# A nanobody against a SET domain-containing protein from Nitrospirales

The surface this nanobody covers is a patch of strands and neighboring loops on a SET domain-containing protein from Nitrospirales. It presents aromatic rings, prolines and a leucine, interspersed with charged and polar side chains. All structures and outcomes here are computational predictions rather than measurements.

Target sequence: MEVKPSAIEGRGLFTKVTLRPRQKIGEYEGERITQREGRRRAKSQKWIAIVEVNNGKAIDGAEETTGFRFINHSCTPNTFMRIIGERAEFYALHPIKSGTELTLDYGDSHHNGELPCTCQTPNCRRFI

Starting nanobody: EVQLVESGGGLVQAGGSLRLSCVASGINLSKHYTAWYRQPPGNERDWVATIGTGGTVLADSVKGRFTVSRDNAKNTLYLQMNSLEPEDTATYYCWDVYHFIWGQGTLVTVSS

Modelled complex:
Amino acid sequence: MEVKPSAIEGRGLFTKVTLRPRQKIGEYEGERITQREGRRRAKSQKWIAIVEVNNGKAIDGAEETTGFRFINHSCTPNTFMRIIGERAEFYALHPIKSGTELTLDYGDSHHNGELPCTCQTPNCRRFI
Amino acid sequence: EVQLVESGGGLVQAGGSLRLSCVASGINLSKHYTAWYRQPPGNERDWVATIGTGGTVLADSVKGRFTVSRDNAKNTLYLQMNSLEPEDTATYYCWDVYHFIWGQGTLVTVSS
């Protein structure tokens, strides 16, 4: 995978290989913190790279190097995020050709909707 | 508990049409990404279509012949298949993205 300039917004994450439907692309990496601490950090930040997971935990990706914090939003995404225990995993929704920007629906979390995002900026990146 | 139940399969002549249904329980399809897959005899499951909140994406092999729709009041996903060809013969499955759950499938046989 590769981070480079995006036609959607700023930088984006691009696949260097063709991905098959349901193929695991990778995992969100970062500092393991509590959801309470994550929500506290989110209040003071313009750009939020925090993903809430199960068991009252969250992952702060502010310093991660895998590139998943750069996945841009799309209303017709080609990836989805799945929360499994204390891990956040990314998968292909359908076939994705090499060189394509990976996108995620920020507003349609696959956690069954019970994880709040408290960011109030107009450009909120909601990893719920 | 989450369940997906496909129906509407059967025997049809080439050039004909069928509409498949996938009734969901335990999840709300209007809030989920779901998909149709098909498994031809002796082959792997192939992706057919995905539907989410922002619209649908179809496999190139079925564009112009198949359409996907959803009835949120009935919590049911549909696959309308037109201009059927013998190579469309397969067991058709719906699949829930979040729970990684398959239905039991419905068999479509297209005769020449």

Numbering runs sequentially along each chain and follows no antibody scheme. Every substitution is in the binder, and each variant is built on and compared with the best design so far.

## CDR2 and the middle of CDR3

Tyr98 in CDR3 only grazes the target's Arg82. Is changing tyrosine 98 to phenylalanine predicted to give a better, worse or equivalent binder?

About equivalent, so the starting design stays. Phe98 rests against the target's Phe80, but neither this contact nor the missing hydroxyl seems to matter much.

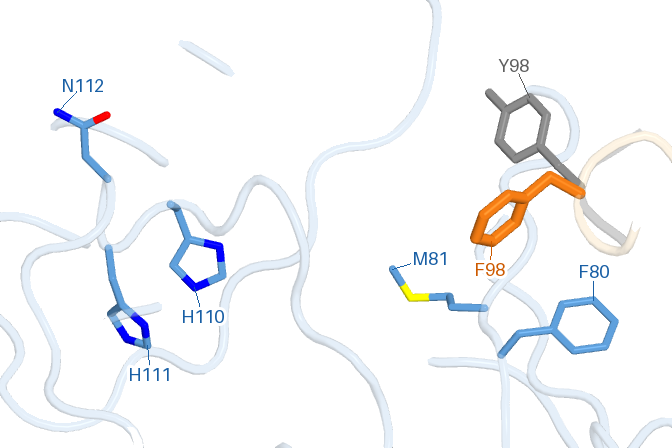
Tyrosine 98 to phenylalanine, with the old side chain in gray, the new one in orange and target residues, including Phe80 and His110, in blue. Here and below, any dashes link polar atoms that lie close in one sampled model; the discussion ignores those that don't recur across predictions.

In CDR2, neither Gly52 nor Leu58 has a steady contact with the target. What happens to predicted affinity when glycine 52 to leucine and leucine 58 to tyrosine are introduced together?

It rises, and both substitutions are carried forward. Leu52 meets the target's Thr76, while Tyr58 makes no lasting contact. The binder's Thr50 gains a hydrogen bond to the backbone of target Leu93, although Thr53 loses its bond to target Asp105 and Phe100 leaves target Phe80. Leucine may fill space that glycine leaves empty, but neither substitution is tested alone.

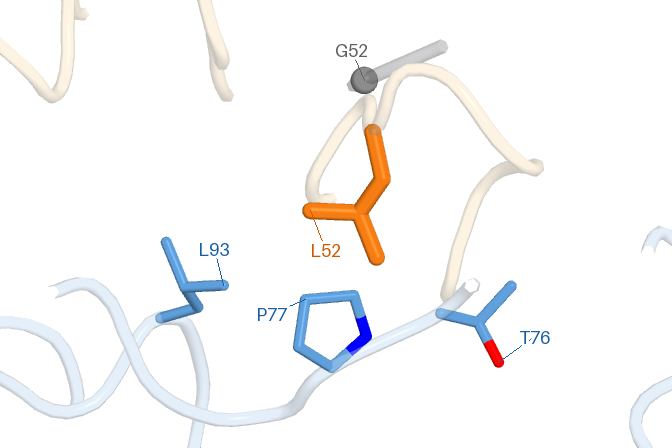
Glycine 52 to leucine, beside the target's Thr76, Pro77 and Leu93.

The backbone of Gly54 in CDR2 hydrogen-bonds to the target's Asn123. Suppose you need a binder at least as good as the best design so far: is glycine 54 to arginine expected to clear that bar?

Yes, it surpasses it, and Arg54 is kept. The arginine merely brushes the target's Cys75 and Thr76, while in CDR3, Phe100 returns to target Phe80 and Tyr98 moves off it. These contacts do not clearly explain the gain.

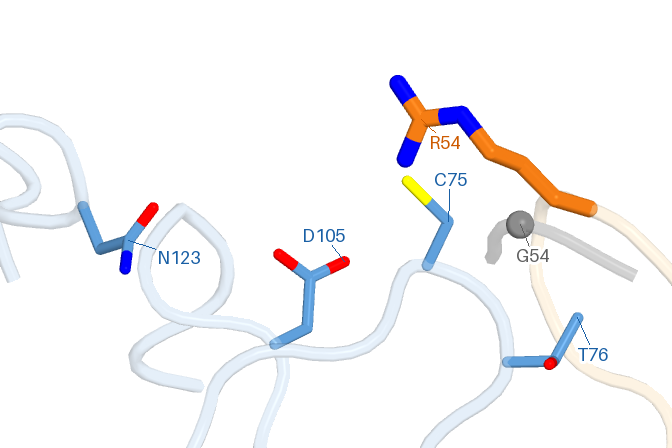
Glycine 54 to arginine, with the target's Cys75, Thr76, Asp105 and Asn123.

Arg54 lightly touches the target's Cys75 and Thr76, and Tyr98 its Arg82. How should arginine 54 to tryptophan with tyrosine 98 to phenylalanine be rated: better, worse or equivalent?

Predicted binding is far worse, and the pair is dropped. Trp54 lies against target Cys75 and Phe98 against target His110. The binder's Tyr33 gains a hydrogen bond to target Asp105, but its framework Tyr37 loses target Pro21. Since Phe98 alone is neutral in the starting design, the bulky tryptophan is a suspect, though the combination could be responsible.

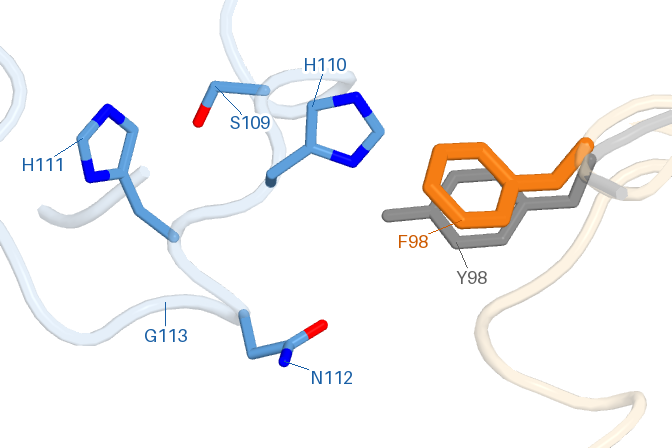
Tyrosine 98 to phenylalanine, near the target's Ser109, His110 and His111.

Leu52 sits against the target's Thr76, and Tyr98 still skims its Arg82. How does modelled affinity respond to leucine 52 to isoleucine plus tyrosine 98 to tryptophan?

It falls, so neither is kept. Ile52 retains Thr76, Trp98 reaches target Phe80, and the binder's Thr50 settles against target Leu93. The added contacts do not account for the decline, and the two substitutions' effects cannot be separated.

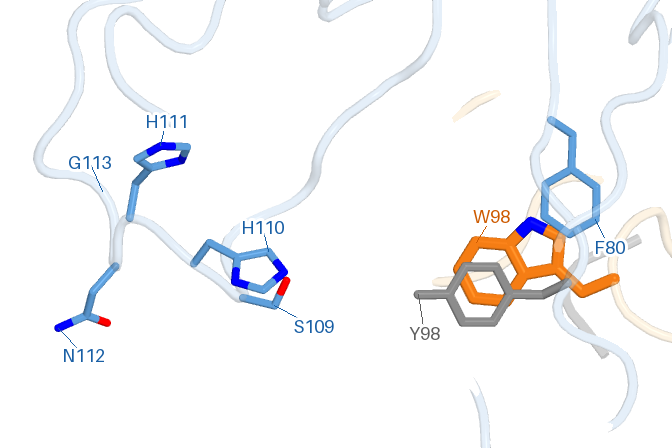
Tyrosine 98 to tryptophan, with the target's Phe80 and Ser109 through Gly113.

## Around the target's Pro77, Phe80 and Leu93

Tyr33 in CDR1 lies against the target's Pro77 and Leu93, and Phe100 in CDR3 against its Phe80, Arg82 and Tyr91. Is tyrosine 33 to valine with phenylalanine 100 to arginine predicted to at least match the best design so far?

No, it falls far short, and the variant cannot be placed reliably on the target. Two aromatic rings disappear at once, and Arg100 would bring positive charge near target Arg82. Either substitution could be damaging.

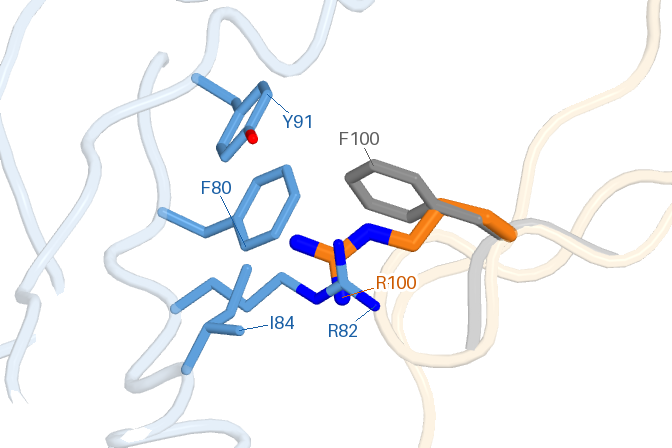
Phenylalanine 100 to arginine, with the variant laid onto the earlier design's pose beside the target's Phe80, Arg82, Ile84 and Tyr91.

Leu52 contacts the target's Thr76. Does leucine 52 to valine make a better, worse or equivalent binder in the prediction?

Roughly equivalent, and leucine stays. Val52 touches both Thr76 and Pro77 on the target, and the binder's Tyr98 picks up target Phe80. A smaller aliphatic side chain apparently serves this spot about as well.

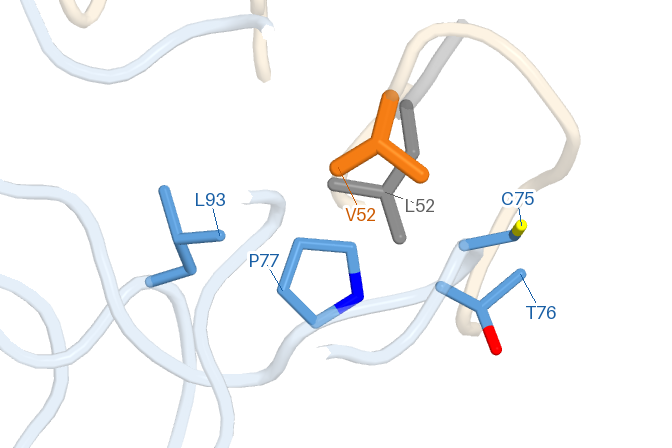
Leucine 52 to valine, with the target's Cys75, Thr76, Pro77 and Leu93.

The ring of Tyr33 covers the target's Pro77 and Leu93. What does tyrosine 33 to phenylalanine do to computed affinity?

It lowers it, so tyrosine remains. Phe33 keeps both contacts, and the binder's Thr50 gains one with target His94. The missing hydroxyl is the likely cause: it bonds to target Asp105 in several of the modelled complexes, though not steadily in the best design so far.

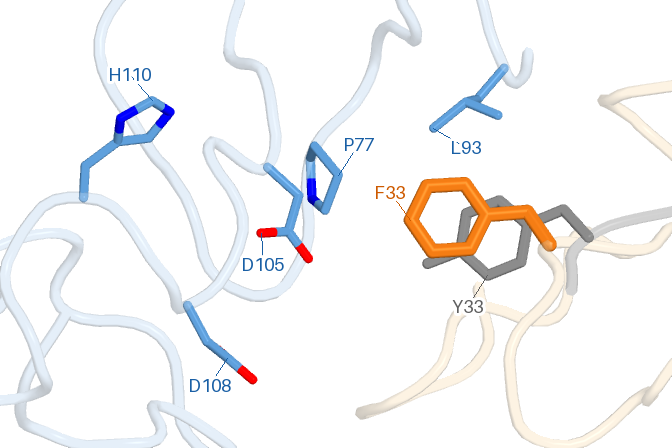
Tyrosine 33 to phenylalanine, near the target's Pro77, Leu93 and Asp105.

With Tyr33 resting on the target's Pro77 and Leu93, is tyrosine 33 to lysine expected to bind at least as well?

No, it falls well below that bar, and no dependable binding arrangement emerges. Although target Asp105 and Asp108 are nearby, a flexible, charged chain probably cannot replace a ring on this nonpolar patch.

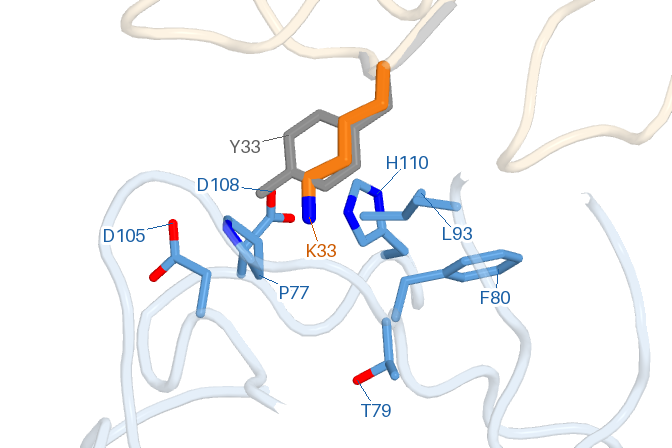
Tyrosine 33 to lysine, with the variant superimposed on the earlier design's pose near the target's Pro77, Leu93, Asp105 and Asp108.

Back in CDR2, Leu52 leans on the target's Thr76. Would you expect leucine 52 to phenylalanine to be better, worse or equivalent?

Predicted binding is worse, and leucine is retained. Phe52 spreads over target Thr76, Pro77 and Leu93. The binder's Tyr33 gains packing and a hydrogen bond with target Asp105, and its Thr50 bonds to target His94, but Val57 loses its contact with that histidine. The ring may be bulky enough to displace CDR2, so a wider contact need not mean a better fit.

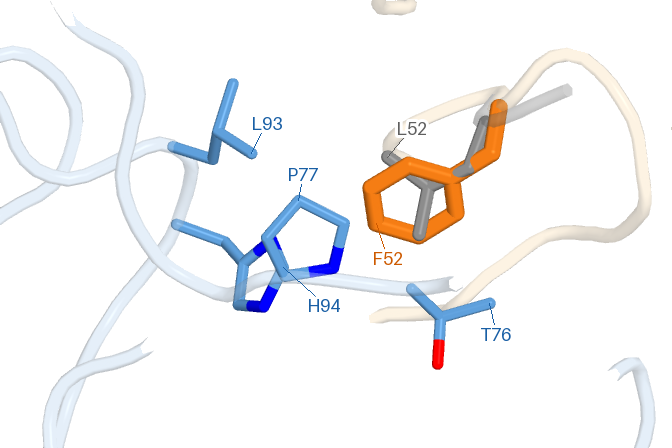
Leucine 52 to phenylalanine, with the old binder laid onto the new pose beside the target's Thr76, Pro77, Leu93 and His94.

Tyr33 bridges the target's Pro77 and Leu93. Where does predicted affinity go with tyrosine 33 to glutamine?

It drops sharply, leaving the binder's position uncertain, and the variant is set aside. Glutamine can form hydrogen bonds but lacks the broad, flat face that seems to suit proline and leucine.

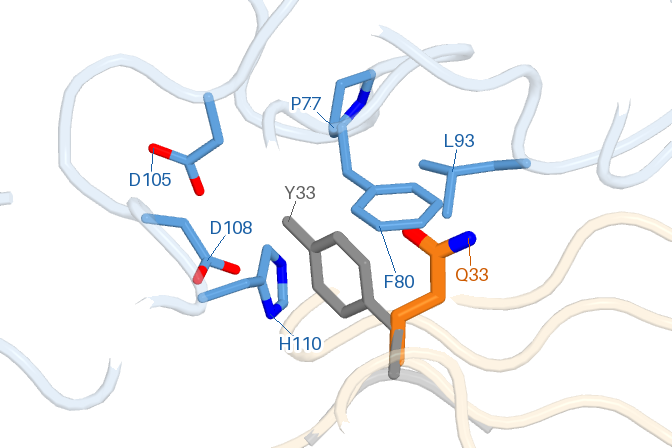
Tyrosine 33 to glutamine, with the variant overlaid on the earlier design's pose near the target's Pro77, Phe80, Leu93 and Asp105.

Tyrosine 33 to asparagine replaces that same ring on the target's Pro77 and Leu93. Does this variant meet the standard of the best design so far?

No, its predicted binding is far weaker, with no trustworthy placement on the target. A short, polar amide probably leaves the nonpolar patch poorly covered.

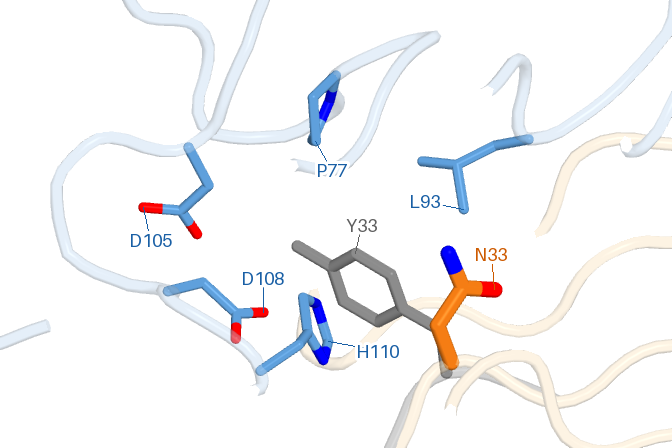
Tyrosine 33 to asparagine, with the variant set in the earlier design's pose beside the target's Pro77, Leu93 and Asp105.

## The strand face and the loops near Asn123

Val97 in CDR3 touches the target's Phe80 and Leu93. Is valine 97 to tryptophan modelled as a better, worse or equivalent binder?

Better, and Trp97 is carried forward. It keeps both contacts and adds target Arg22, Tyr91 and Ala92, suggesting that the large indole fills room that valine leaves unused. The binder's Tyr33 bonds to target Asp105, Thr50 meets target Leu93 and Tyr98 meets target Phe80, while Tyr37 gives up its hydrogen bond to target Arg22.

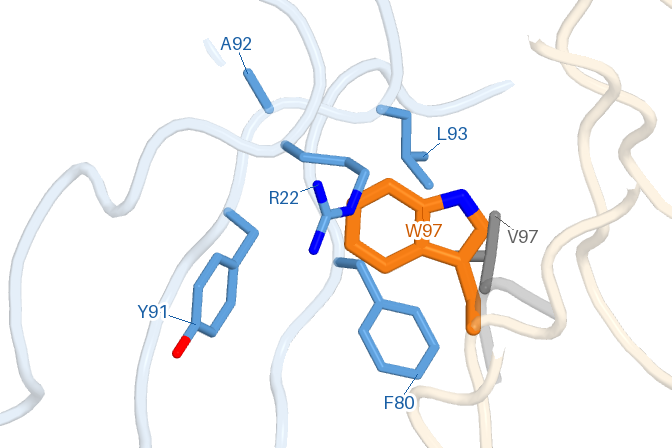
Valine 97 to tryptophan, among the target's Arg22, Phe80, Tyr91, Ala92 and Leu93.

Arg54 now lies along the target's Cys75, Asn123 and Arg125, close to the last one's like charge. Its backbone bonds to Asn123, and it also bonds to that residue's backbone. What happens to predicted affinity with arginine 54 to tyrosine?

It holds about steady, and arginine stays. Tyr54 keeps Cys75, Asn123 and the bond from its own backbone, but loses the other bond and the Arg125 contact. Relief from charge repulsion may offset those losses.

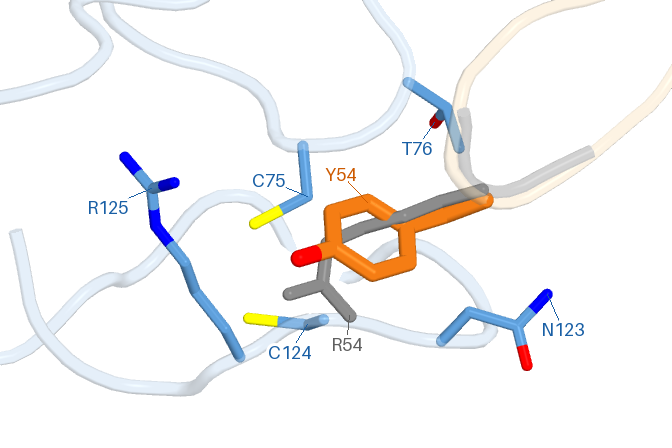
Arginine 54 to tyrosine, with the target's Cys75, Asn123 and Arg125.

Tyr33 contacts the target's Pro77, Phe80 and Leu93 and bonds to its Asp105, while Trp97 spans its Arg22, Phe80, Tyr91, Ala92 and Leu93. Is tyrosine 33 to methionine with tryptophan 97 to tyrosine predicted to be at least as good?

No, it misses by a wide margin and is discarded. Met33 loses Pro77 and Asp105. Tyr97 loses Tyr91 and Ala92, though it bonds to the Leu93 backbone. The binder's Tyr37 regains its bond to target Arg22 but leaves target Pro21. Reduced coverage at either substituted position could explain the loss.

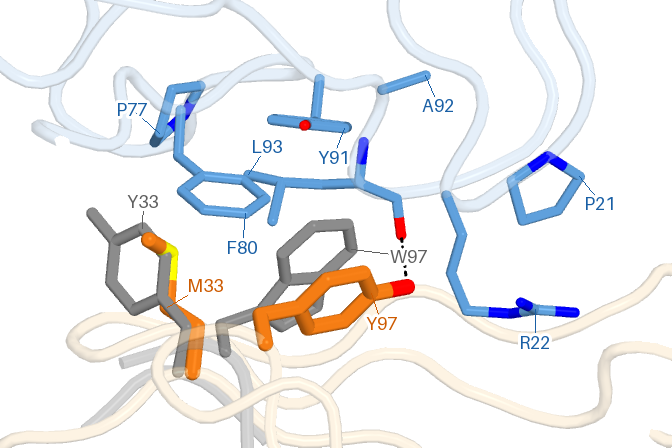
Tryptophan 97 to tyrosine and tyrosine 33 to methionine, with target residues including Arg22, Pro77, Phe80, Tyr91 and Leu93.

Gly55 in CDR2 makes only glancing contact with the target's Asn123. Does glycine 55 to lysine come out better, worse or equivalent?

Predicted binding is about equivalent, so glycine stays. Lys55 reaches target Thr76, but this probably peripheral contact brings no clear benefit.

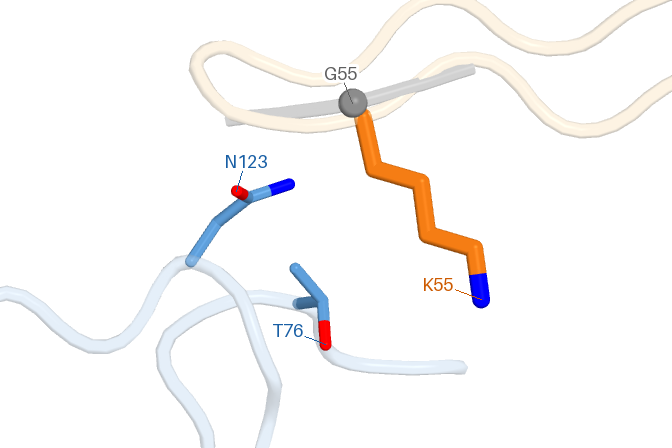
Glycine 55 to lysine, near the target's Thr76 and Asn123.

## The whole interface

The best design overall combines glycine 52 to leucine, glycine 54 to arginine, leucine 58 to tyrosine and valine 97 to tryptophan. It is predicted to bind far better than the starting nanobody, and its interface is modelled with confidence.

Final nanobody: EVQLVESGGGLVQAGGSLRLSCVASGINLSKHYTAWYRQPPGNERDWVATILTRGTVYADSVKGRFTVSRDNAKNTLYLQMNSLEPEDTATYYCWDWYHFIWGQGTLVTVSS

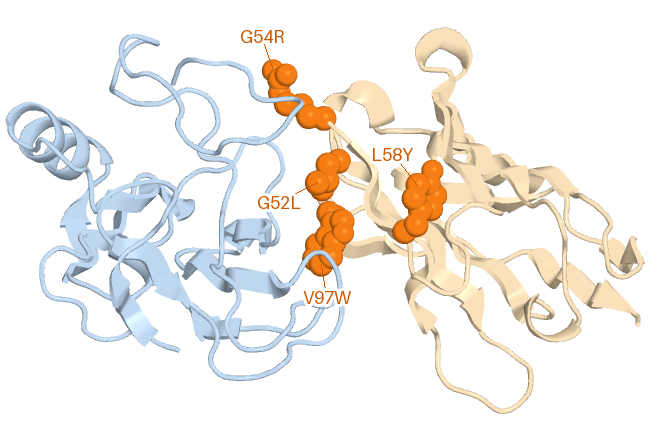
The final complex, with the target in pale blue, the binder in pale orange and side chains that differ from the start as orange spheres.

## What this target wants from a binder

The predictions favor aromatic coverage of the target's Pro77, Phe80, Tyr91 and Leu93. Binder position 33 does best with tyrosine, which offers a ring for Pro77 and Leu93 and a hydroxyl for Asp105. Position 97 favors tryptophan over valine. Phe100 covers target Phe80, Arg82 and Tyr91, although its contribution is not isolated.

In CDR2, the predictions favor a modest aliphatic side chain at 52, leucine or valine, against target Thr76. Arginine improves on glycine at 54, and tyrosine does about as well as arginine. Lysine at 55 and phenylalanine at 98 make little difference on their own. The binder's Tyr37, Trp47, Trp95 and Trp102 together cover target Pro21, Arg22, His94 and Pro95, but substitutions there are untested.

The predictions argue against lysine, glutamine or asparagine at 33, against removing that tyrosine's hydroxyl, and against phenylalanine at 52. Tryptophan at 54 or 98, isoleucine at 52, valine or methionine at 33, tyrosine at 97 and arginine at 100 deserve caution, though each appears only alongside another substitution.